# A nanobody against the NIL domain of Sphingobacterium

The starting design is a 122-residue nanobody that lays all three CDR loops against the strands of its target, a NIL domain from Sphingobacterium.

Target sequence: MKARQVLIFKSSVKTKDKKNFLMQLLHAHLPQVQSATVDLDDEDSIFRVETEDCSVDLLTDFLRKHGIRIDFLARFIVA

Starting nanobody: QVQLVESGGALVQPGGSLRLSCAASGFTPIVFAMRWYRQAPGKEREWVAGIYSQVGITSYEDSVEGRFTISRDDARNTVYLQMNSLKPEDTAVYYCTKLVFDDATLGFYDYWGQGTQVTVSS

Folding the sequences together gives this model.
């Protein structure tokens, strides 16, 4: 069983409509994402993902294809 | 117990320079971000500069960009703020913070220092 991870990204998501769109994309296409949030009050629109098996590159490339830019900031492995 | 201690604050003339240090002691937690804030008397605390620990990306508040530089020395567990071309409006107590990942809650929490006074005056 793979360890759970928290992935943190800077994001281009600046509006509630775009946040809703992002959440719908993750729900529809990336079931390996267990939880996700975007902090719209943060200057960098911090995007947080909890997952066991989602690669940073896969997520980045997928979201770019849908007009959402993310840049990796940190990974934390959860026991 | 983690403690953050700022130092380097002083009285300096306009146009001068100072380097602030923020040393951490105690157990070294998993750090996400390190930041400097400042607070002038009677005003709200404001963010000044930040650096993300794992990727080293820095950012600055508009009024200090080009004049202030955040950096770190991981071996000494110390964060710095180099302040050049100081102006009277930079007068404030400067606080360093570390935003730390808590693997029990999967959340973040801040450690704050006690602050160091910077005064820019003729």
């Amino acid at each position: 069983m793979k360890a759970r991870q928290v992935l943190i990204f800077k994001s281009s998501v600046k509006t509630k409509d775009k946040k809703n769109f992002l959440m719908q994309l993750l729900h529809a296409h990336l079931p390996q994402v267990q939880s996700a949030t975007v902090d719209l009050d943060d200057e960098d629109s911090i995007f947080r993902v909890e997952t066991e098996d989602c690669s940073v590159d896969l997520l980045t490339d997928f979201l770019r294809k849908h007009g959402i830019r993310i840049d990796f900031l940190a990974r934390f492995i959860v026991a | 117990q983690v403690q953050l201690v700022e130092s380097g604050g002083a009285l300096v003339q306009p146009g001068g320079s100072l380097r602030l240090s923020c040393a951490a002691s105690g157990f070294t937690p998993i750090v996400f971000a390190m930041r400097w804030y400042r607070q002038a008397p009677g005003k709200e605390r404001e963010w000044v500069a930040g650096i993300y620990s794992q990727v080293g990306i820095t950012s600055y508040e508009d009024s200090v960009e080009g004049r202030f530089t955040i950096s770190r020395d991981d071996a000494r567990n110390t964060v710095y703020l180099q302040m050049n071309s100081l102006k009277p409006e930079d007068t404030a107590v400067y606080y360093c913070t570390k935003l730390v990942f808590d693997d029990a809650t999967l959340g973040f929490y801040d450690y704050w220092g006690q602050g160091t006074q910077v005064t820019v005056s003729s």

Numbering is sequential along each chain and follows no antibody scheme. Ile30 and Phe32 in CDR1 join Phe101 and Phe108 in CDR3 around the target's Phe76. CDR2 lies along target residues Phe72 to Arg75 and reaches Asp44 in a target loop, while Leu106 in CDR3 meets the target's Arg48 and Val78.

All structures are computed, and each edit's effect is inferred from a prediction of the interface, not measured. Every variant is made from and compared with the current lead, initially the starting design.

## 1. Tyr52→Leu + Phe108→Tyr

Tyr52 in CDR2 hydrogen-bonds to target Asp44 and rests on target Leu73, while Phe108 contacts the target's Ile8 and Phe76. With both edits, predicted binding is much weaker, and no reliable pose emerges. Losing a hydrogen bond at one site or adding a hydroxyl to a nonpolar contact at the other could be responsible.

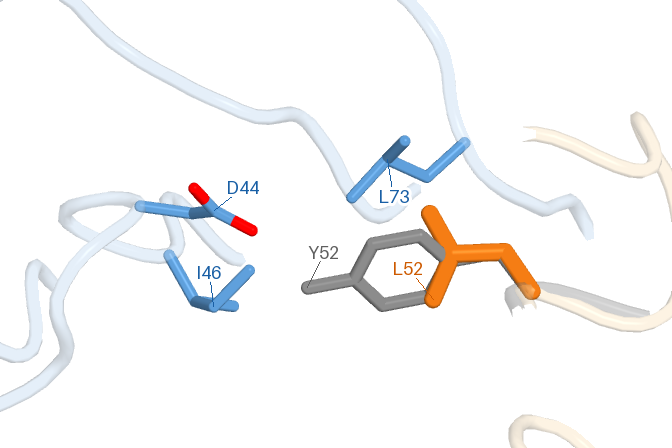
Tyr52→Leu overlaid on the lead's pose, with the old side chain gray, the new one orange and target Asp44, Ile46 and Leu73 blue. Dashes in these pictures mark polar contacts in a single prediction; the text goes by what most predictions agree on, which may be fewer bonds.

## 2. Asp103→Asn

Asp103 in CDR3 only grazes the target's Val78. Predicted binding is essentially unchanged, and the edit is not kept. Asparagine hydrogen-bonds to the backbone of target Ala79, but a bond to the chain's terminal residue may be worth little.

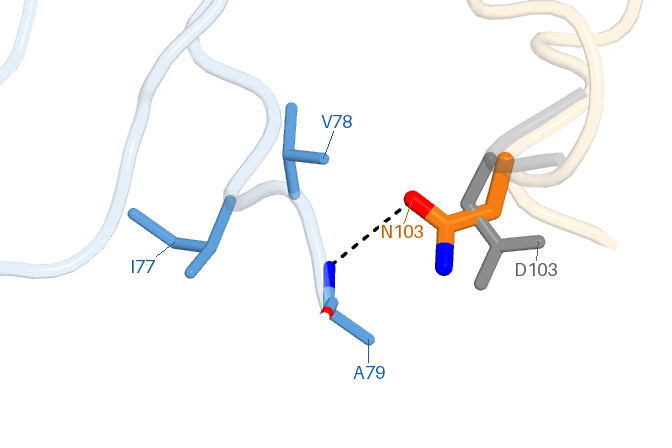
Asp103→Asn beside target Ile77, Val78 and Ala79.

## 3. Ile30→Gly

Ile30 leans on the ring of target Phe76. Removing its side chain is predicted to destabilize the complex severely, leaving the nanobody's placement uncertain. Glycine offers little packing surface and may also loosen CDR1.

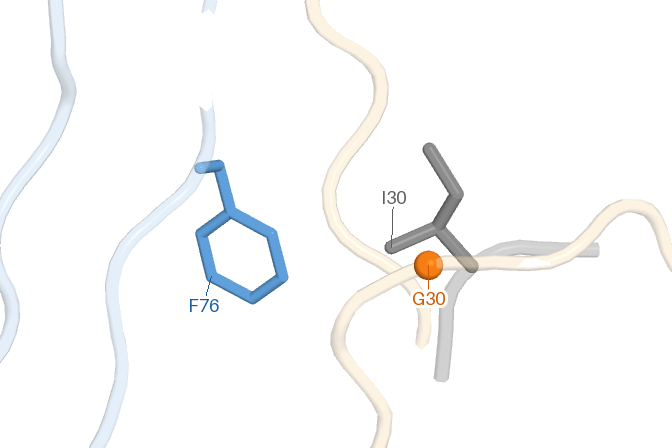
Ile30→Gly overlaid on the lead's pose, near target Phe76.

## 4. Phe101→Tyr

Phe101 sits among the target's Val6, Phe76 and Val78. With tyrosine, predicted binding is weaker. The pose is too uncertain to assign contacts, but these nonpolar side chains probably offer the added hydroxyl nothing in return for the water it sheds.

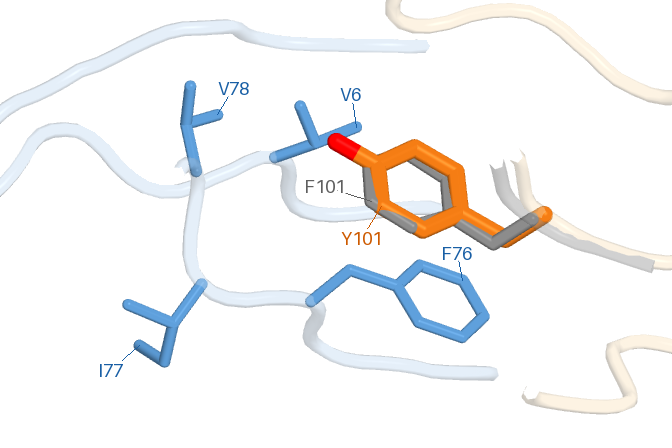
Phe101→Tyr with target Val6, Phe76, Ile77 and Val78.

## 5. Phe32→Asn + Leu106→Glu

Phe32 touches target Ile8, Leu73, Ala74 and Phe76. Leu106 contacts target Val78, and its backbone hydrogen-bonds to target Arg48. The modelled interface deteriorates sharply, with no dependable pose. Both edits put polar groups where hydrophobic ones packed, so either could account for the loss.

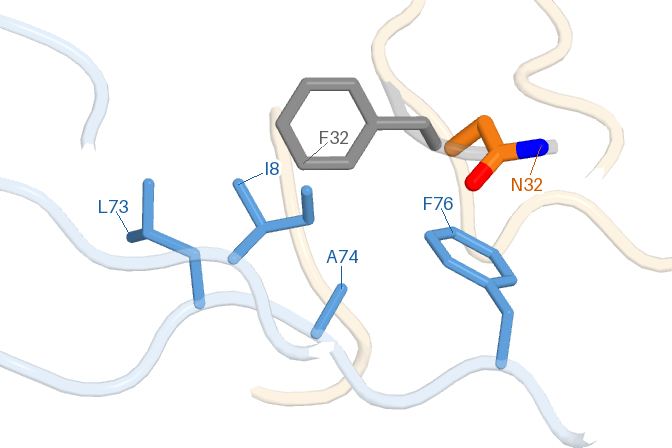
Phe32→Asn overlaid on the lead's pose, among target Ile8, Leu73, Ala74 and Phe76.

## 6. Gln54→Tyr

Gln54 in CDR2 lies against target Ala74 and hydrogen-bonds to the backbone of target Arg75. Predicted binding is far weaker, and the arrangement of the complex becomes unclear. A bulky, rigid ring probably cannot reproduce the bond that the slender amide makes to this strand.

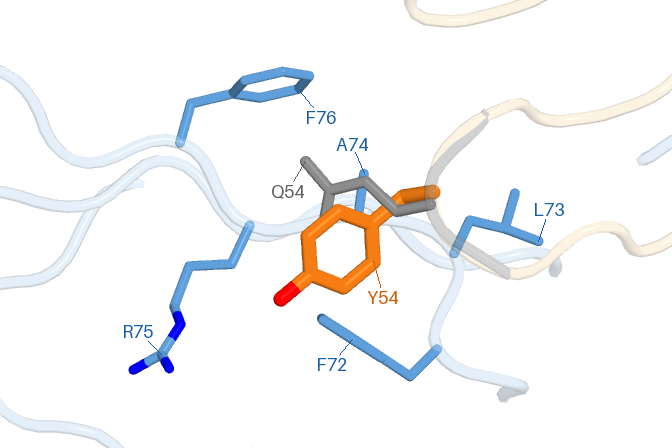
Gln54→Tyr along target residues Phe72 to Phe76.

## 7. Tyr52→Arg

Arginine brings a positive charge to the position where tyrosine meets target Asp44 and Leu73. The edit is predicted to destabilize the complex greatly, and yields no trustworthy pose. The chance of a salt bridge apparently cannot replace a ring that packs while holding its hydroxyl in place.

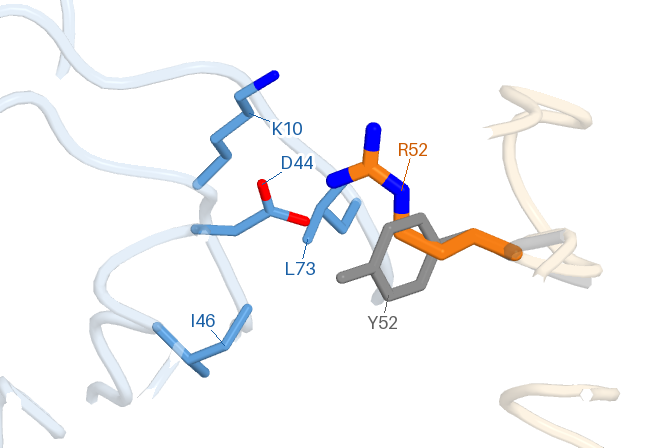
Tyr52→Arg overlaid on the lead's pose, with target Lys10, Asp44, Ile46 and Leu73.

## 8. Ile30→Val + Leu106→Glu

One edit trims the side chain touching target Phe76, and the other charges the residue that meets target Arg48 and Val78. Predicted binding is much weaker, with no settled placement. Glutamate at 106, shared with variant 5, may be repelled by the target's nearby Glu50, although neither variant isolates it.

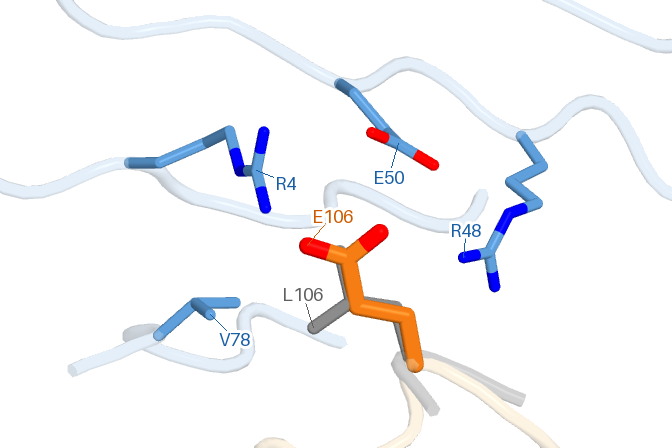
Leu106→Glu overlaid on the lead's pose, near target Arg4, Arg48, Glu50 and Val78.

## 9. Val31→Trp + Tyr52→Ile

Val31 in CDR1 has no consistent partner on the target, whereas Tyr52 engages target Asp44 and Leu73. Here the modelled interface deteriorates badly, and new contacts cannot be assigned. The result fits a need for tyrosine at 52, as in variants 1 and 7, though tryptophan's bulk may contribute.

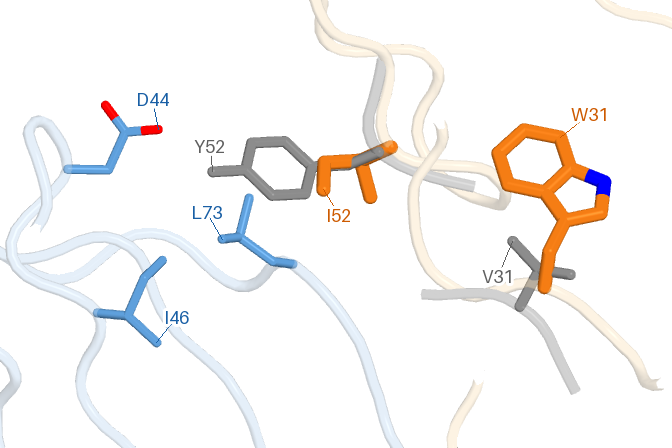
Val31→Trp + Tyr52→Ile overlaid on the lead's pose, with target Asp44, Ile46 and Leu73.

## 10. Val31→Asp + Val55→Thr

Val31 makes no lasting target contact, and Val55 in CDR2 rests on target Phe72 and Leu73. Predicted binding is much stronger, and this variant becomes the current lead.

Thr55 keeps valine's packing and adds a hydrogen bond to the backbone of target Leu73, while Asp31 merely brushes target Phe76. Elsewhere on the nanobody, Ile57 gains contact with target Leu73 as Phe32 loses it, and Ser59 hydrogen-bonds to target Asp44. Threonine, shaped like valine but bearing a hydroxyl, plausibly anchors CDR2, but the credit belongs to the pair of edits.

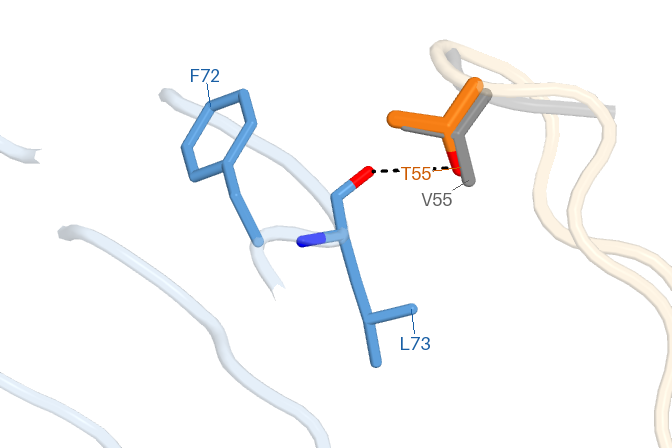
Val55→Thr against target Phe72 and Leu73.

## 11. Leu106→Pro

Leu106 meets target Val78 with its side chain and target Arg48 with its backbone. Proline is predicted to destabilize the complex. The packing survives but the hydrogen bond disappears, probably because proline's ring constrains the backbone and removes its amide hydrogen.

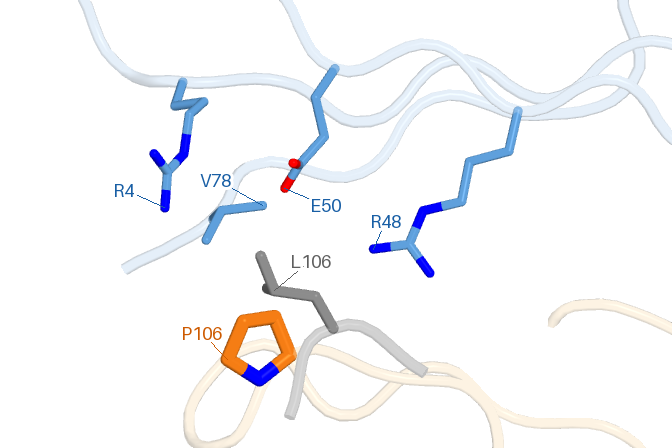
Leu106→Pro with target Arg4, Arg48, Glu50 and Val78.

## 12. Thr55→Pro

Thr55 contacts target Phe72 and Leu73 and hydrogen-bonds to the latter's backbone. Predicted binding becomes far weaker, and no pose is well supported. Proline lacks the hydroxyl and may also distort the CDR2 turn.

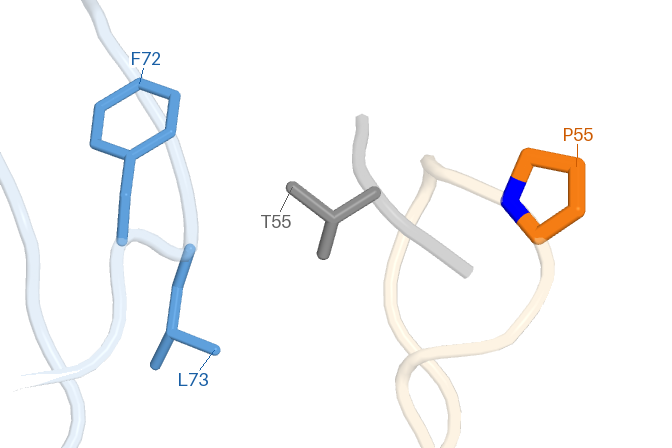
Thr55→Pro overlaid on the lead's pose, beside target Phe72 and Leu73.

## 13. Asp110→Ala

Asp110, near the end of CDR3, has no regular contact with the target. The modelled interface improves, and the edit joins the current lead. Ala110 has no steady partner either, but the nanobody's Leu106 now reaches target Val6. Removing the charge may let the loop settle differently.

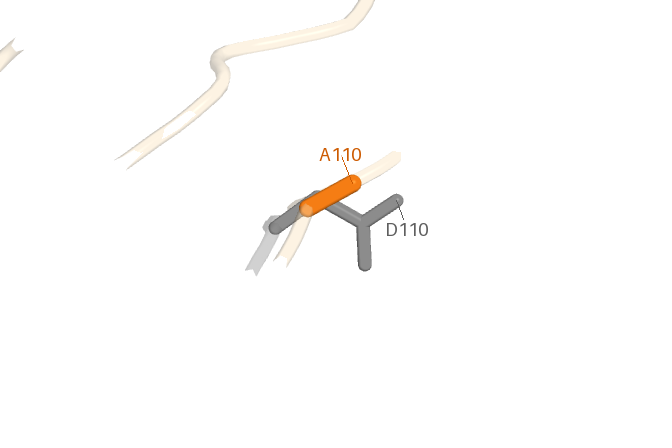
Asp110→Ala, with no target residue close enough to draw.

## 14. Ser53→Ile

Ser53 lies between two contacting residues of CDR2 without steadily touching the target itself. Isoleucine is predicted to stabilize the complex and is carried forward. It too stays off the target, while Leu106 gains contact with target Glu50 and Ile30 eases away from target Phe76. A branched side chain might stiffen the loop, but the contacts do not clearly explain the gain.

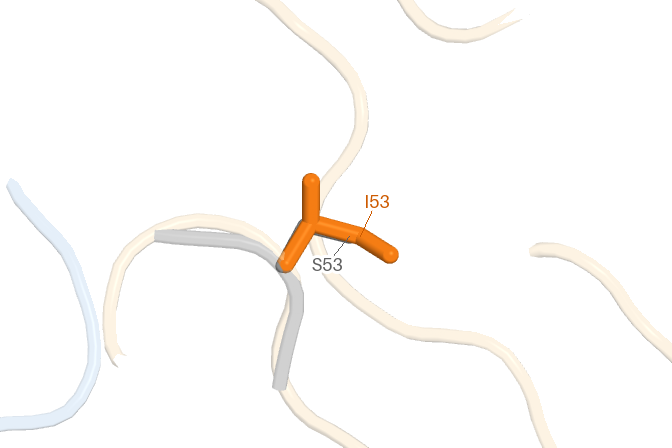
Ser53→Ile, with no target residue near enough to show.

## 15. Ile30→Asn

In the current lead, Ile30 only skims target Phe76. Predicted binding holds about level, so isoleucine stays. Asn30 packs against that ring as the nanobody's Phe108 loses contact with it, and the two changes may cancel. In this lead, position 30 seems not to need a hydrophobic residue.

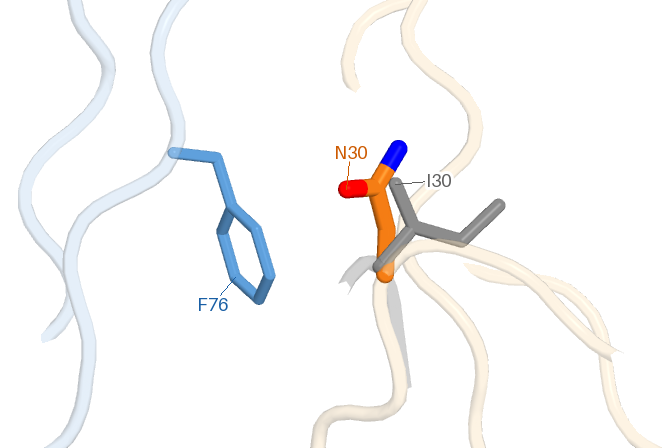
Ile30→Asn next to target Phe76.

## 16. Ile30→Trp + Thr55→Trp

Ile30 lightly touches target Phe76, and Thr55 engages target Phe72 and Leu73. With two tryptophans, the modelled interface deteriorates. Trp30 lies on target Phe76, which Phe108 no longer does. Trp55 retains target Phe72 but loses both the packing and the hydrogen bond to target Leu73. These losses probably outweigh the added surface, though each edit's share is unknown.

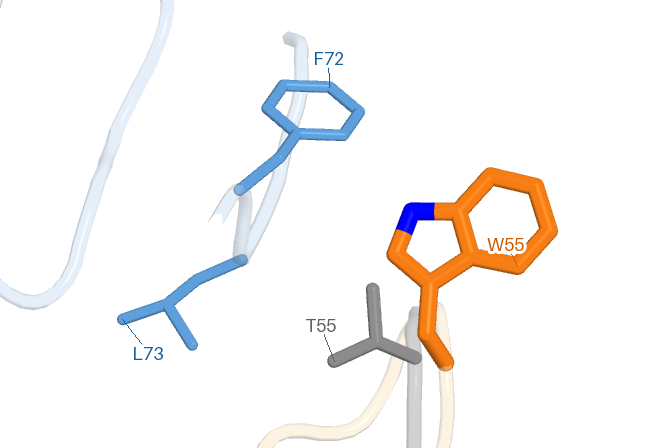
Thr55→Trp beside target Phe72 and Leu73.

## 17. Phe101→Glu

Phe101 covers the patch formed by target Val6, Phe76 and Val78. Predicted binding is much weaker with glutamate. Glu101 forms a salt bridge with target Arg48 and still touches target Phe76, but gives up both valines. Leu106 also loses target Val6 and Glu50, and Phe108 loses target Phe76. The ion pair appears to be poor compensation for a disrupted hydrophobic cluster.

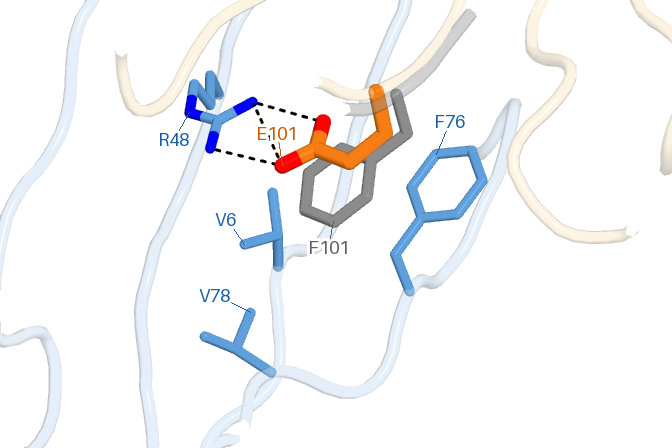
Phe101→Glu among target Val6, Arg48, Phe76 and Val78.

## 18. Arg35→Tyr

In the current lead, Arg35 of CDR1 forms a salt bridge with target Asp42. Tyrosine is predicted to destabilize the complex strongly. It scarcely reaches the aspartate, although Ile30 regains its packing against target Phe76. The lost charge pairing is the likely cause.

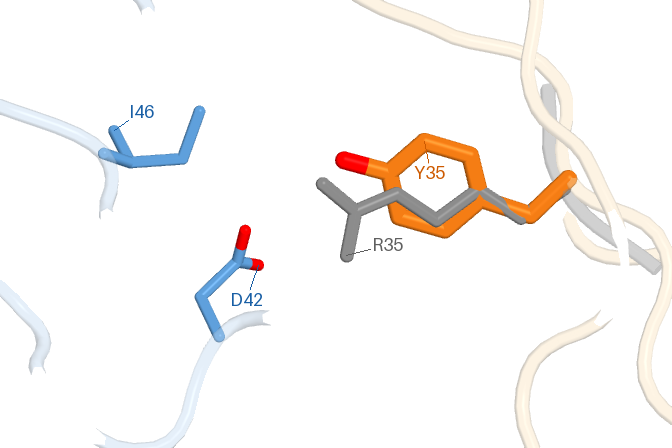
Arg35→Tyr near target Asp42 and Ile46.

## 19. Leu106→Val

Leu106 spans target Val6, Glu50 and Val78, with a backbone hydrogen bond to target Arg48. Shortening it leaves predicted binding weaker. Val106 keeps all these contacts except target Val6, which suggests that reach matters as well as hydrophobicity.

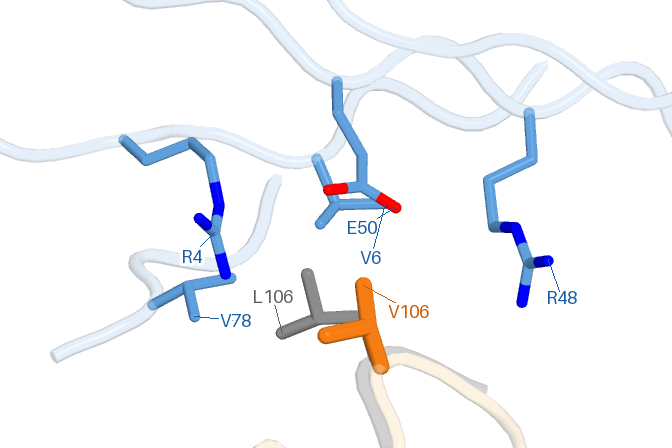
Leu106→Val with target Arg4, Val6, Arg48, Glu50 and Val78.

## The resulting design and the target's preferences

The best design of the series is variant 14, which carries Val31→Asp + Ser53→Ile + Val55→Thr + Asp110→Ala. Its interface is modelled with confidence, and its predicted binding is much stronger than that of the starting design.

Final nanobody: QVQLVESGGALVQPGGSLRLSCAASGFTPIDFAMRWYRQAPGKEREWVAGIYIQTGITSYEDSVEGRFTISRDDARNTVYLQMNSLKPEDTAVYYCTKLVFDDATLGFYAYWGQGTQVTVSS

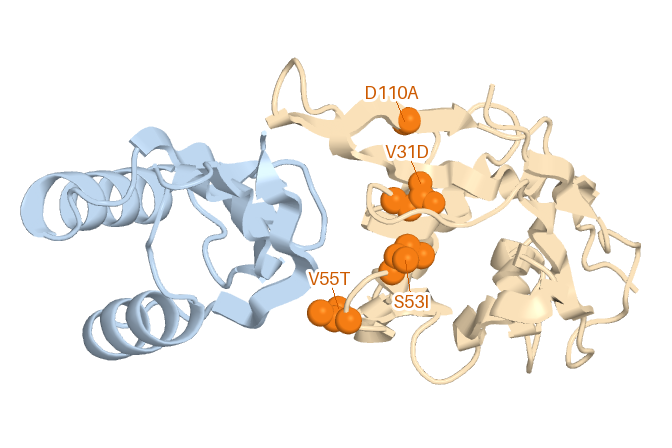
The final complex, with the target pale blue, the nanobody pale orange and side chains that differ from the start as orange spheres.

The predictions favor hydrophobic cover for the target's strands. Phe32 and Phe108 lie over target Ile8 and Phe76, although neither is edited alone. Phe101 and Leu106 cover target Val6 and Val78, with phenylalanine preferred to tyrosine or glutamate, and leucine to valine or proline.

Around this patch, the predictions favor well-placed polar groups. Gln54 and the compact Thr55 hydrogen-bond to the target backbone at Arg75 and Leu73. At the target's acidic loop, Asp42 pairs with the nanobody's positive Arg35, Glu43 lies against framework Trp47, and Asp44 bonds to the nanobody's Tyr52 and Ser59. Away from direct contact, isoleucine at 53 and alanine at 110 are preferred to the original polar residues.

The predictions disfavor glycine at 30, proline at 55 or 106, tyrosine at 54 and the tested replacements of Tyr52 and Arg35. On this target, they favor polar contacts that add to hydrophobic packing over those gained at its expense.